User: The target is an Fe2+/Zn2+ uptake regulation protein from Actinomycetota. How does this starting minibinder sit on it?

Target: MAAERRCGALKVATVIGKMRGRGFKTTPQRVAVLEALAADQHQSFDEIHARCPQVGMVTVYRTLDLLGEIGALRRLDLGDGPRYELAEDHHHHLLCESCGSISEFERCPIDESILEEMDFEVASHSLEIYGRCKLCR

Starting binder: RLQLLDDLFLERDPDDGRWYLVLRKGGRTAREEAPPMMVEHARAMPRNRDYVQRLRAEMQRLMDRQQ

Advisor: The binder's first helix and the loop before it lie around the target's Tyr61, with the binder's Met37 reaching target Leu64, Leu73 and Tyr84. The second helix covers the target's Met57. Binder residues Glu32, Glu40 and Arg54 form salt bridges with target Arg62, Arg75 and Asp46, respectively. However plausible, all structures and binding effects here are computed rather than measured.

User: With that design as the reference, what does His41 to Gly do?

Advisor: His41, in the first helix, rests against the target's Phe45, Tyr61 and Pro82 and hydrogen-bonds to that tyrosine. Predicted binding is about the same, so the reference stays. Glycine only grazes target Tyr61 and Pro82, suggesting that the ring contributes little overall despite its contacts.

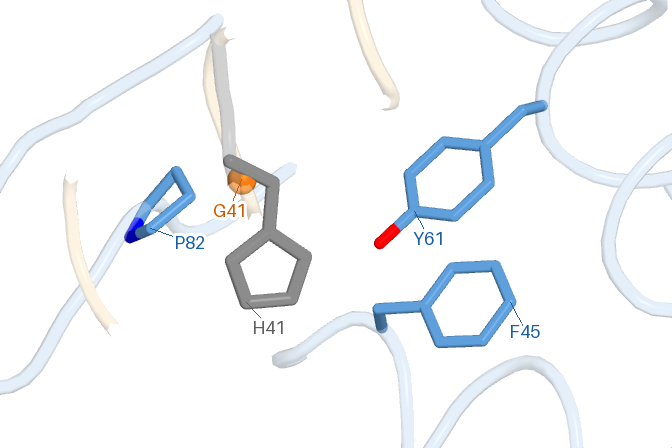
His41 to Gly near target Phe45, Tyr61 and Pro82, with the old side chain gray, the new residue orange and target residues blue. The close-ups each come from a single predicted structure, whose polar contacts are dashed; the discussion ignores those that don't recur across predictions.

User: What about Pro35 to Leu with Glu58 to Ile?

Advisor: The loop residue Pro35 touches target Val58, Tyr61 and Arg62. Glu58, in the binder's second helix, lies against target Gly56 and Met57 and hydrogen-bonds to the latter's backbone. The pair is predicted to impair binding severely. No reliable binding pose emerges; lost loop rigidity or the missing hydrogen bond could be responsible.

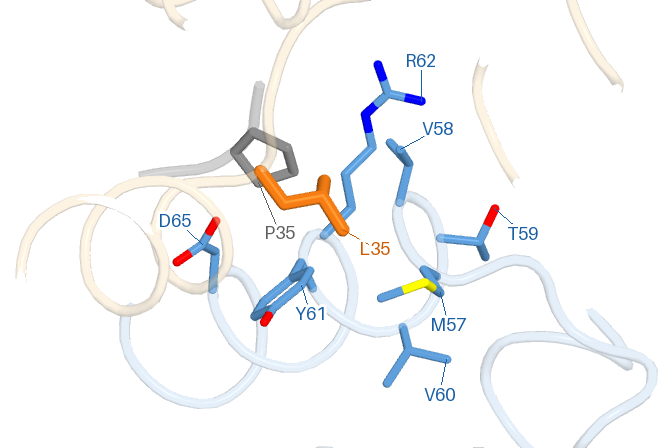
Pro35 to Leu, overlaid on the reference pose, near target Val58, Tyr61 and Arg62.

User: And Met38 to Phe?

Advisor: Met38, in the first helix, leans on the target's Tyr61. Predicted binding is weaker. The variant cannot be placed with confidence, perhaps because a rigid ring fits poorly where flexible methionine can adapt.

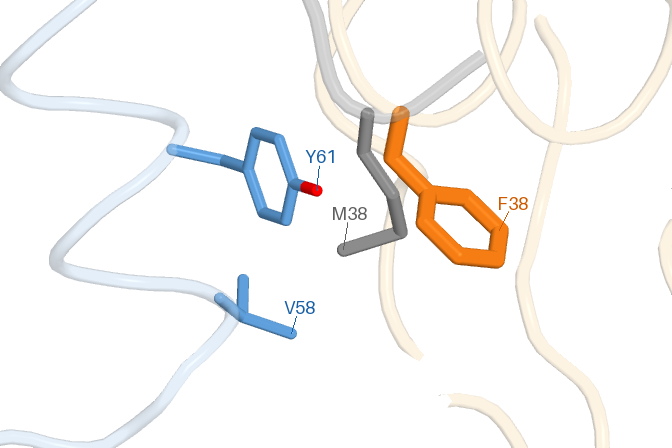
Met38 to Phe beside target Val58 and Tyr61.

User: What happens with Ala30 to Val and Ala42 to Ile?

Advisor: Neither Ala30, in the fourth strand, nor Ala42, in the first helix, steadily touches the target. The combination is predicted to improve binding and becomes the reference. The new residues make no steady contact either, so contacts do not explain the gain. Larger hydrophobic side chains might support the binder's own fold.

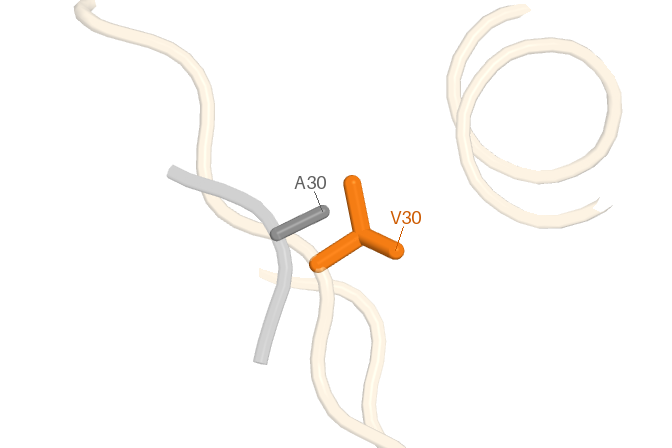
Ala30 to Val, with no target residue near enough to show.

User: How about Met38 to Val with Glu40 to Trp?

Advisor: Met38 now touches target Val58 as well as Tyr61, while Glu40, on the same binder helix, pairs with target Arg75. The modelled interface deteriorates sharply. The pose is uncertain, but tryptophan cannot form the salt bridge, and valine is shorter and less suited to a helix, so either may contribute.

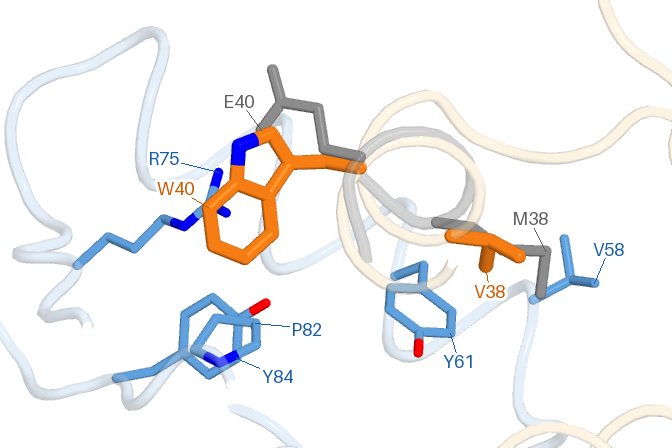
Met38 to Val and Glu40 to Trp, overlaid on the reference pose, near target Val58, Tyr61 and Arg75.

User: And Glu33 to Gln with Met38 to Trp?

Advisor: Glu33, in the fourth strand, only brushes target Val58 and Arg62 in this reference, and Met38 sits against target Val58 and Tyr61. This variant is computed to be highly unfavorable. It has no dependable pose. Crowding by tryptophan would fit the phenylalanine result, though the two substitutions are not separated.

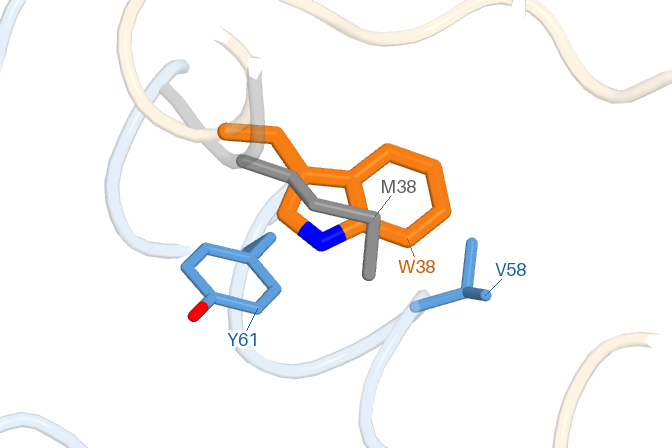
Met38 to Trp beside target Val58 and Tyr61.

User: What does Met45 to Gln do?

Advisor: The binder's Met45 lies in a loop, skimming target Asp80 and Gly81. Predicted binding is much stronger, and this becomes the reference. Glutamine makes no steady target contact, but binder His41 gains packing and a hydrogen bond with target Tyr84, while binder Met37 loses packing against target Asp65 and Leu73. A polar residue may suit this loop better and let the neighboring helix settle differently.

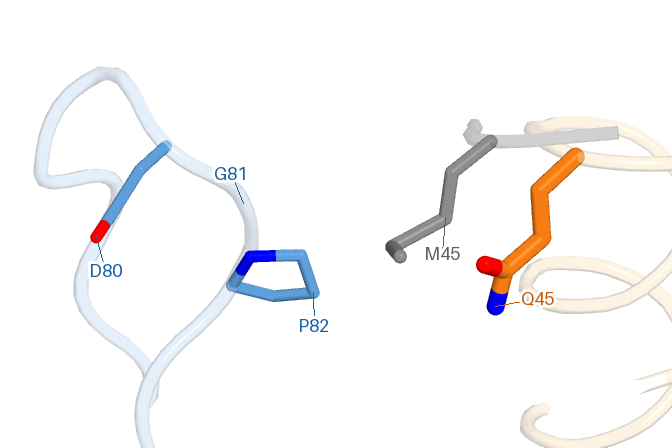
Met45 to Gln near target Asp80, Gly81 and Pro82.

User: What about Glu32 to Leu with Glu58 to Arg?

Advisor: Glu32, in the fourth strand, touches target Val58 and pairs with target Arg62. The binder's Glu58 hydrogen-bonds to the backbone of target Met57 and Val58. Predicted binding is far weaker. No convincing pose is found, plausibly because neither replacement can make its glutamate's polar interactions.

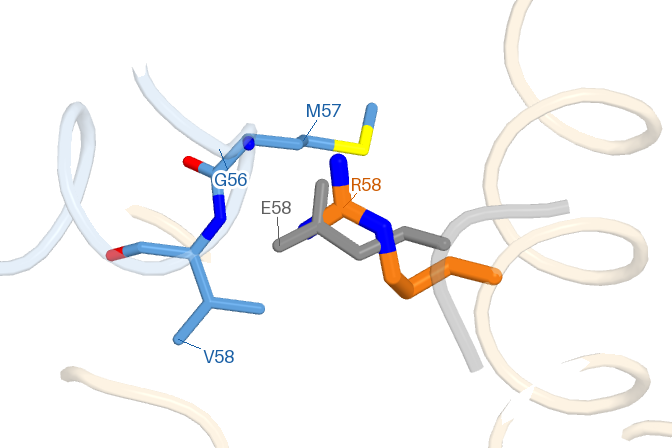
Glu58 to Arg near target Gly56, Met57 and Val58.

User: And His41 to Ile with Glu58 to Val?

Advisor: His41 contacts target Phe45, Tyr61, Pro82 and Tyr84, and Glu58 holds the backbone at the start of a target helix. Together the substitutions are predicted to impair binding greatly. The placement is unresolved. A carboxylate suits the exposed amides at a helix start, so losing it may matter, though isoleucine could also contribute.

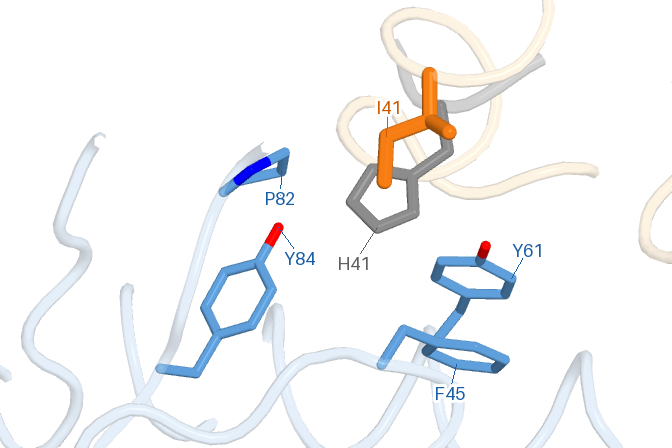
His41 to Ile, overlaid on the reference pose, near target Phe45, Tyr61, Pro82 and Tyr84.

User: How does Lys25 to Val with His41 to Asn fare?

Advisor: Lys25, in the third strand, has no steady target contact, while His41 hydrogen-bonds to target Tyr61 and Tyr84. The modelled interface deteriorates greatly. Val25 stays off the target, and Asn41 keeps target Tyr61 and Pro82 but loses Phe45 and Tyr84. Binder Met37 and Ala44 gain packing. Since glycine is tolerated at position 41, lost contacts alone are a poor explanation.

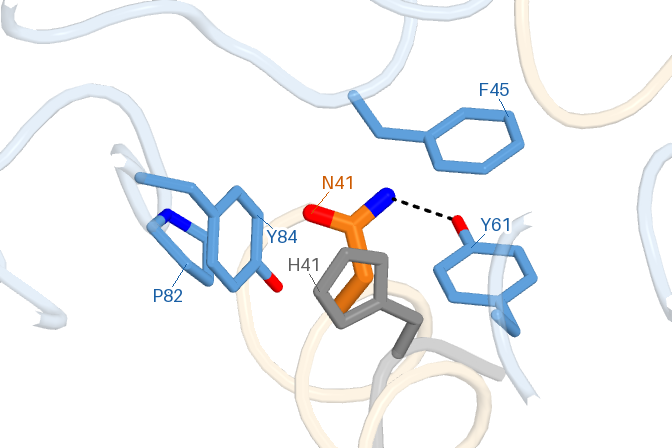
His41 to Asn near target Phe45, Tyr61, Pro82 and Tyr84.

User: What about Arg54 to Thr?

Advisor: Arg54, in the second helix, pairs with target Asp46 and lies against target Met57. The substitution is computed to be strongly unfavorable. Threonine still touches the methionine, which points to the lost salt bridge as the likely cause.

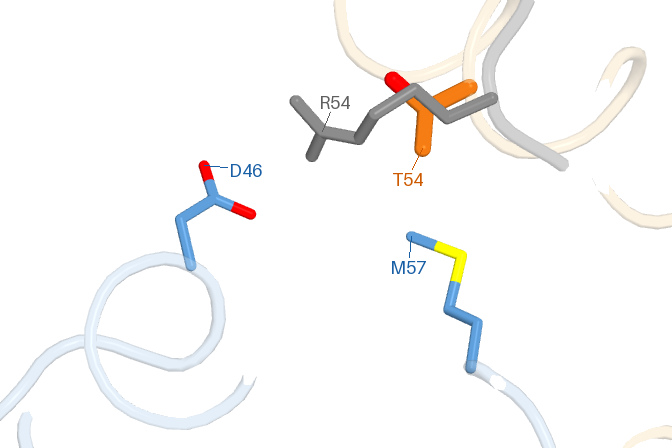
Arg54 to Thr near target Asp46 and Met57.

User: And Glu32 to Arg with Glu40 to Gly?

Advisor: These glutamates pair with the target's Arg62 and Arg75, respectively. Predicted binding is much weaker. Arg32 still touches target Val58 but brings positive charge close to Arg62, and Gly40 has no lasting contact. Repulsion and the loss of both bridges probably combine.

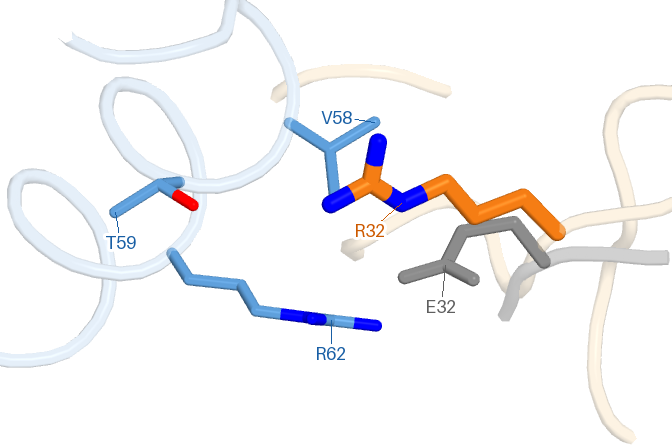
Glu32 to Arg near target Val58, Thr59 and Arg62.

User: What happens with Arg1 to Met and His41 to Gly?

Advisor: Arg1, at the binder's terminus, has no steady target contact; His41 sits among target Phe45, Tyr61, Pro82 and Tyr84. The modelled interface improves, making this the reference. Met1 stays off the target, and Gly41 just grazes target Tyr61. Binder Met37 trades packing on target Tyr61 and Tyr84 for Asp65 and Leu73, and binder Glu40 gains target Pro82. The helix may reseat without the ring, but glycine alone makes little difference in the starting design, so neither substitution can be credited.

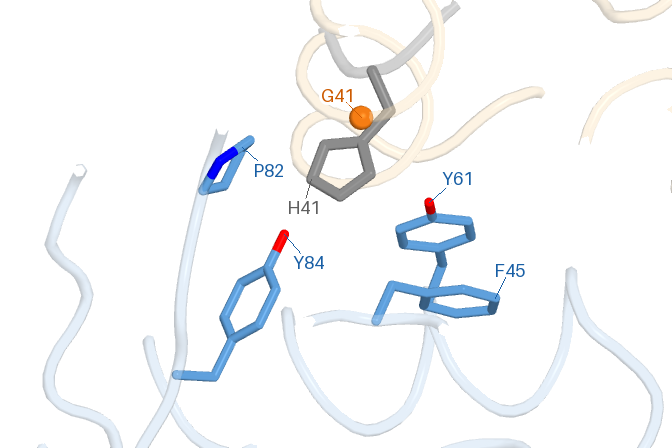
His41 to Gly near target Phe45, Tyr61, Pro82 and Tyr84.

User: How about Tyr51 to Leu with Leu55 to Val?

Advisor: Both sit in the second helix against target Met57. Tyr51 also touches target Phe45 and Tyr61, hydrogen-bonding to the latter. The pair is predicted to impair binding heavily. Leu51 keeps only packing with target Tyr61, while Val55 still reaches Met57. Although contacts also shift elsewhere, the smaller side chains probably cover this hydrophobic patch less well.

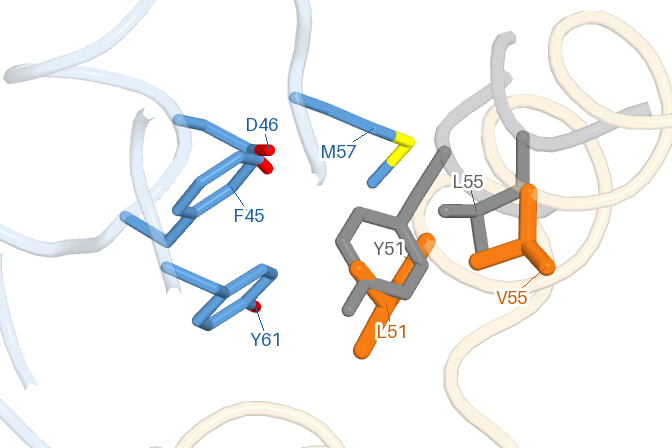
Tyr51 to Leu and Leu55 to Val near target Phe45, Met57 and Tyr61.

User: And Pro36 to Ser?

Advisor: Pro36 begins the first helix and lightly touches target Asp65. Predicted binding is essentially unchanged, and the reference stays. Serine hydrogen-bonds to that aspartate through both backbone and side chain, but these bonds may merely replace ones to water.

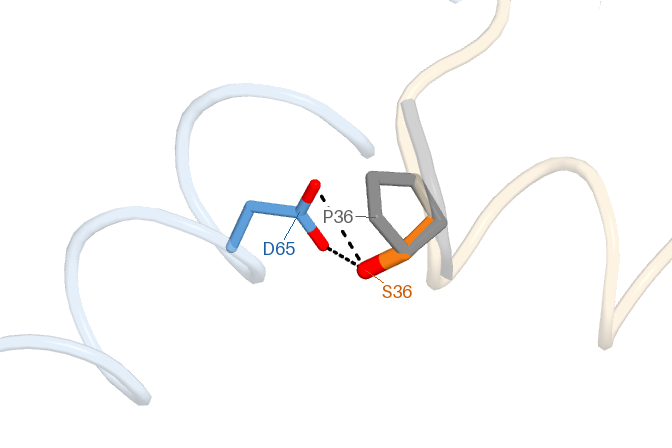
Pro36 to Ser beside target Asp65.

User: What about Lys25 to Val with Arg61 to Glu?

Advisor: Neither the binder's Lys25 nor its Arg61, in the second helix, steadily contacts the target. The variant is computed to be roughly neutral and is not kept. The replacements also stay clear of the target. This tolerance suggests that Asn41 is the likelier liability in the earlier pairing with Val25.

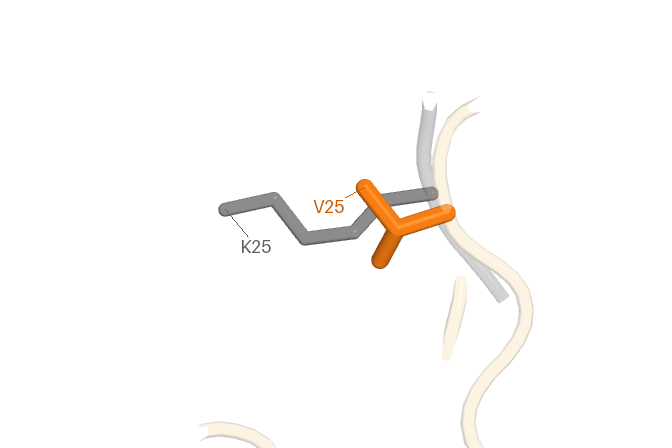
Lys25 to Val, with no target residue near enough to show.

User: And Met38 to Tyr with Glu58 to Thr?

Advisor: Met38 rests on target Val58 and Tyr61, and Glu58 bonds to the backbone of target Met57 and Val58. Predicted binding is far weaker. No trustworthy pose results. The ring may fit poorly, and threonine may be too short to reach that backbone.

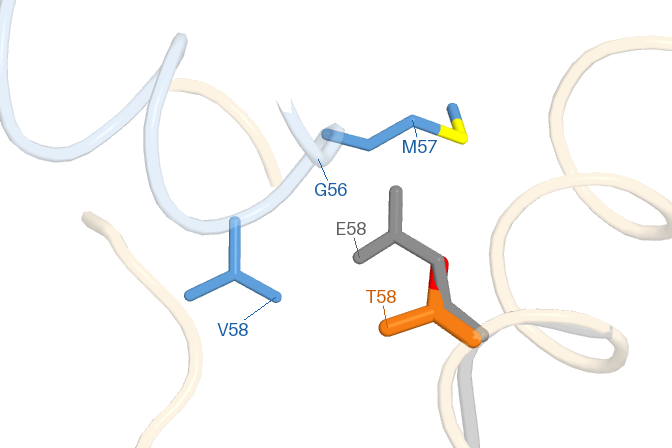
Glu58 to Thr, overlaid on the reference pose, near target Gly56, Met57 and Val58.

User: What does Glu32 to Asp with Ala44 to Trp do?

Advisor: Glu32 touches target Val58 and pairs with Arg62, while Ala44, in the binder's first helix, meets target Pro82. Predicted binding holds about level, so the reference stays. Asp32 keeps the salt bridge without the valine contact, and Trp44 spreads over target Asp80, Gly81 and Pro82. Charge may matter more than length at position 32, though the two effects could offset each other.

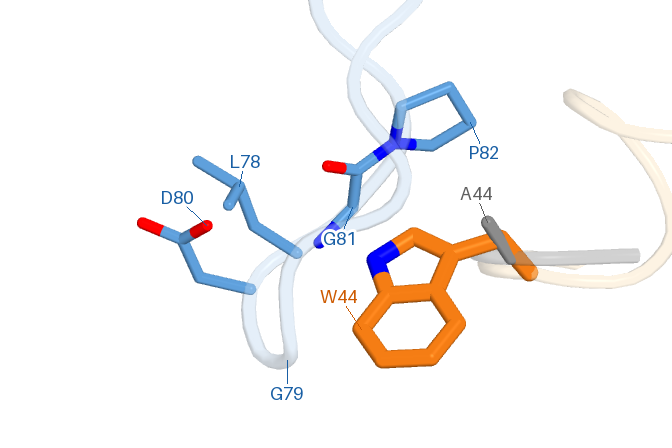
Ala44 to Trp near target Asp80, Gly81 and Pro82.

User: Which design comes out best overall?

Advisor: It is the one carrying Arg1 to Met, Ala30 to Val, His41 to Gly, Ala42 to Ile and Met45 to Gln. Its interface is confidently modelled, and predicted binding is much stronger than at the start.

Final binder: MLQLLDDLFLERDPDDGRWYLVLRKGGRTVREEAPPMMVEGIRAQPRNRDYVQRLRAEMQRLMDRQQ

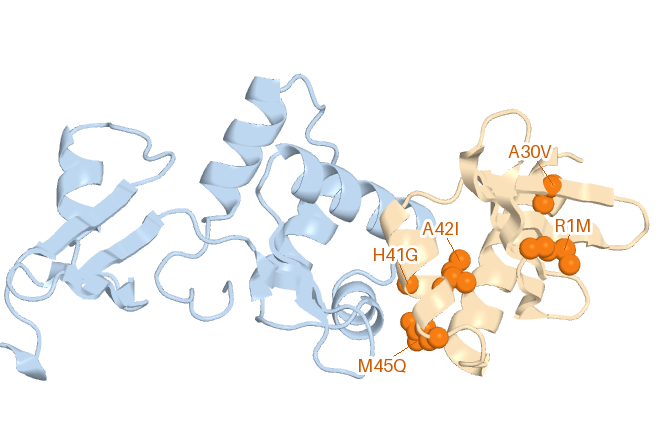
The final complex, with the target pale blue, the binder pale orange and side chains that differ from the start as orange spheres.

User: What does this target want from a binder?

Advisor: The predictions favor a hydrophobic center bordered by matched charges. Binder Pro35, Met38, Tyr51 and Leu55 cover the target's Met57, Val58 and Tyr61, while binder Met37 reaches target Leu64 and Leu73. Flexible methionine appears preferred at binder position 38, and a hydrogen-bonding aromatic at 51. Around them, the predictions favor Arg54 facing target Asp46, acidic residues at 32 and 40 facing target Arg62 and Arg75, and Glu58 at the backbone of target Met57 and Val58. Of these preferences, only Met38 and Arg54 are supported by single substitutions.

The predicted gains come with that core retained, in variants with polar Gln45, the hydrophobic pair Val30 and Ile42, and Gly41 alongside Met1. The predictions argue against rings at binder position 38, shrinking 51 and 55 together, and removing or reversing the bordering charges, and they suggest caution with asparagine or isoleucine at 41.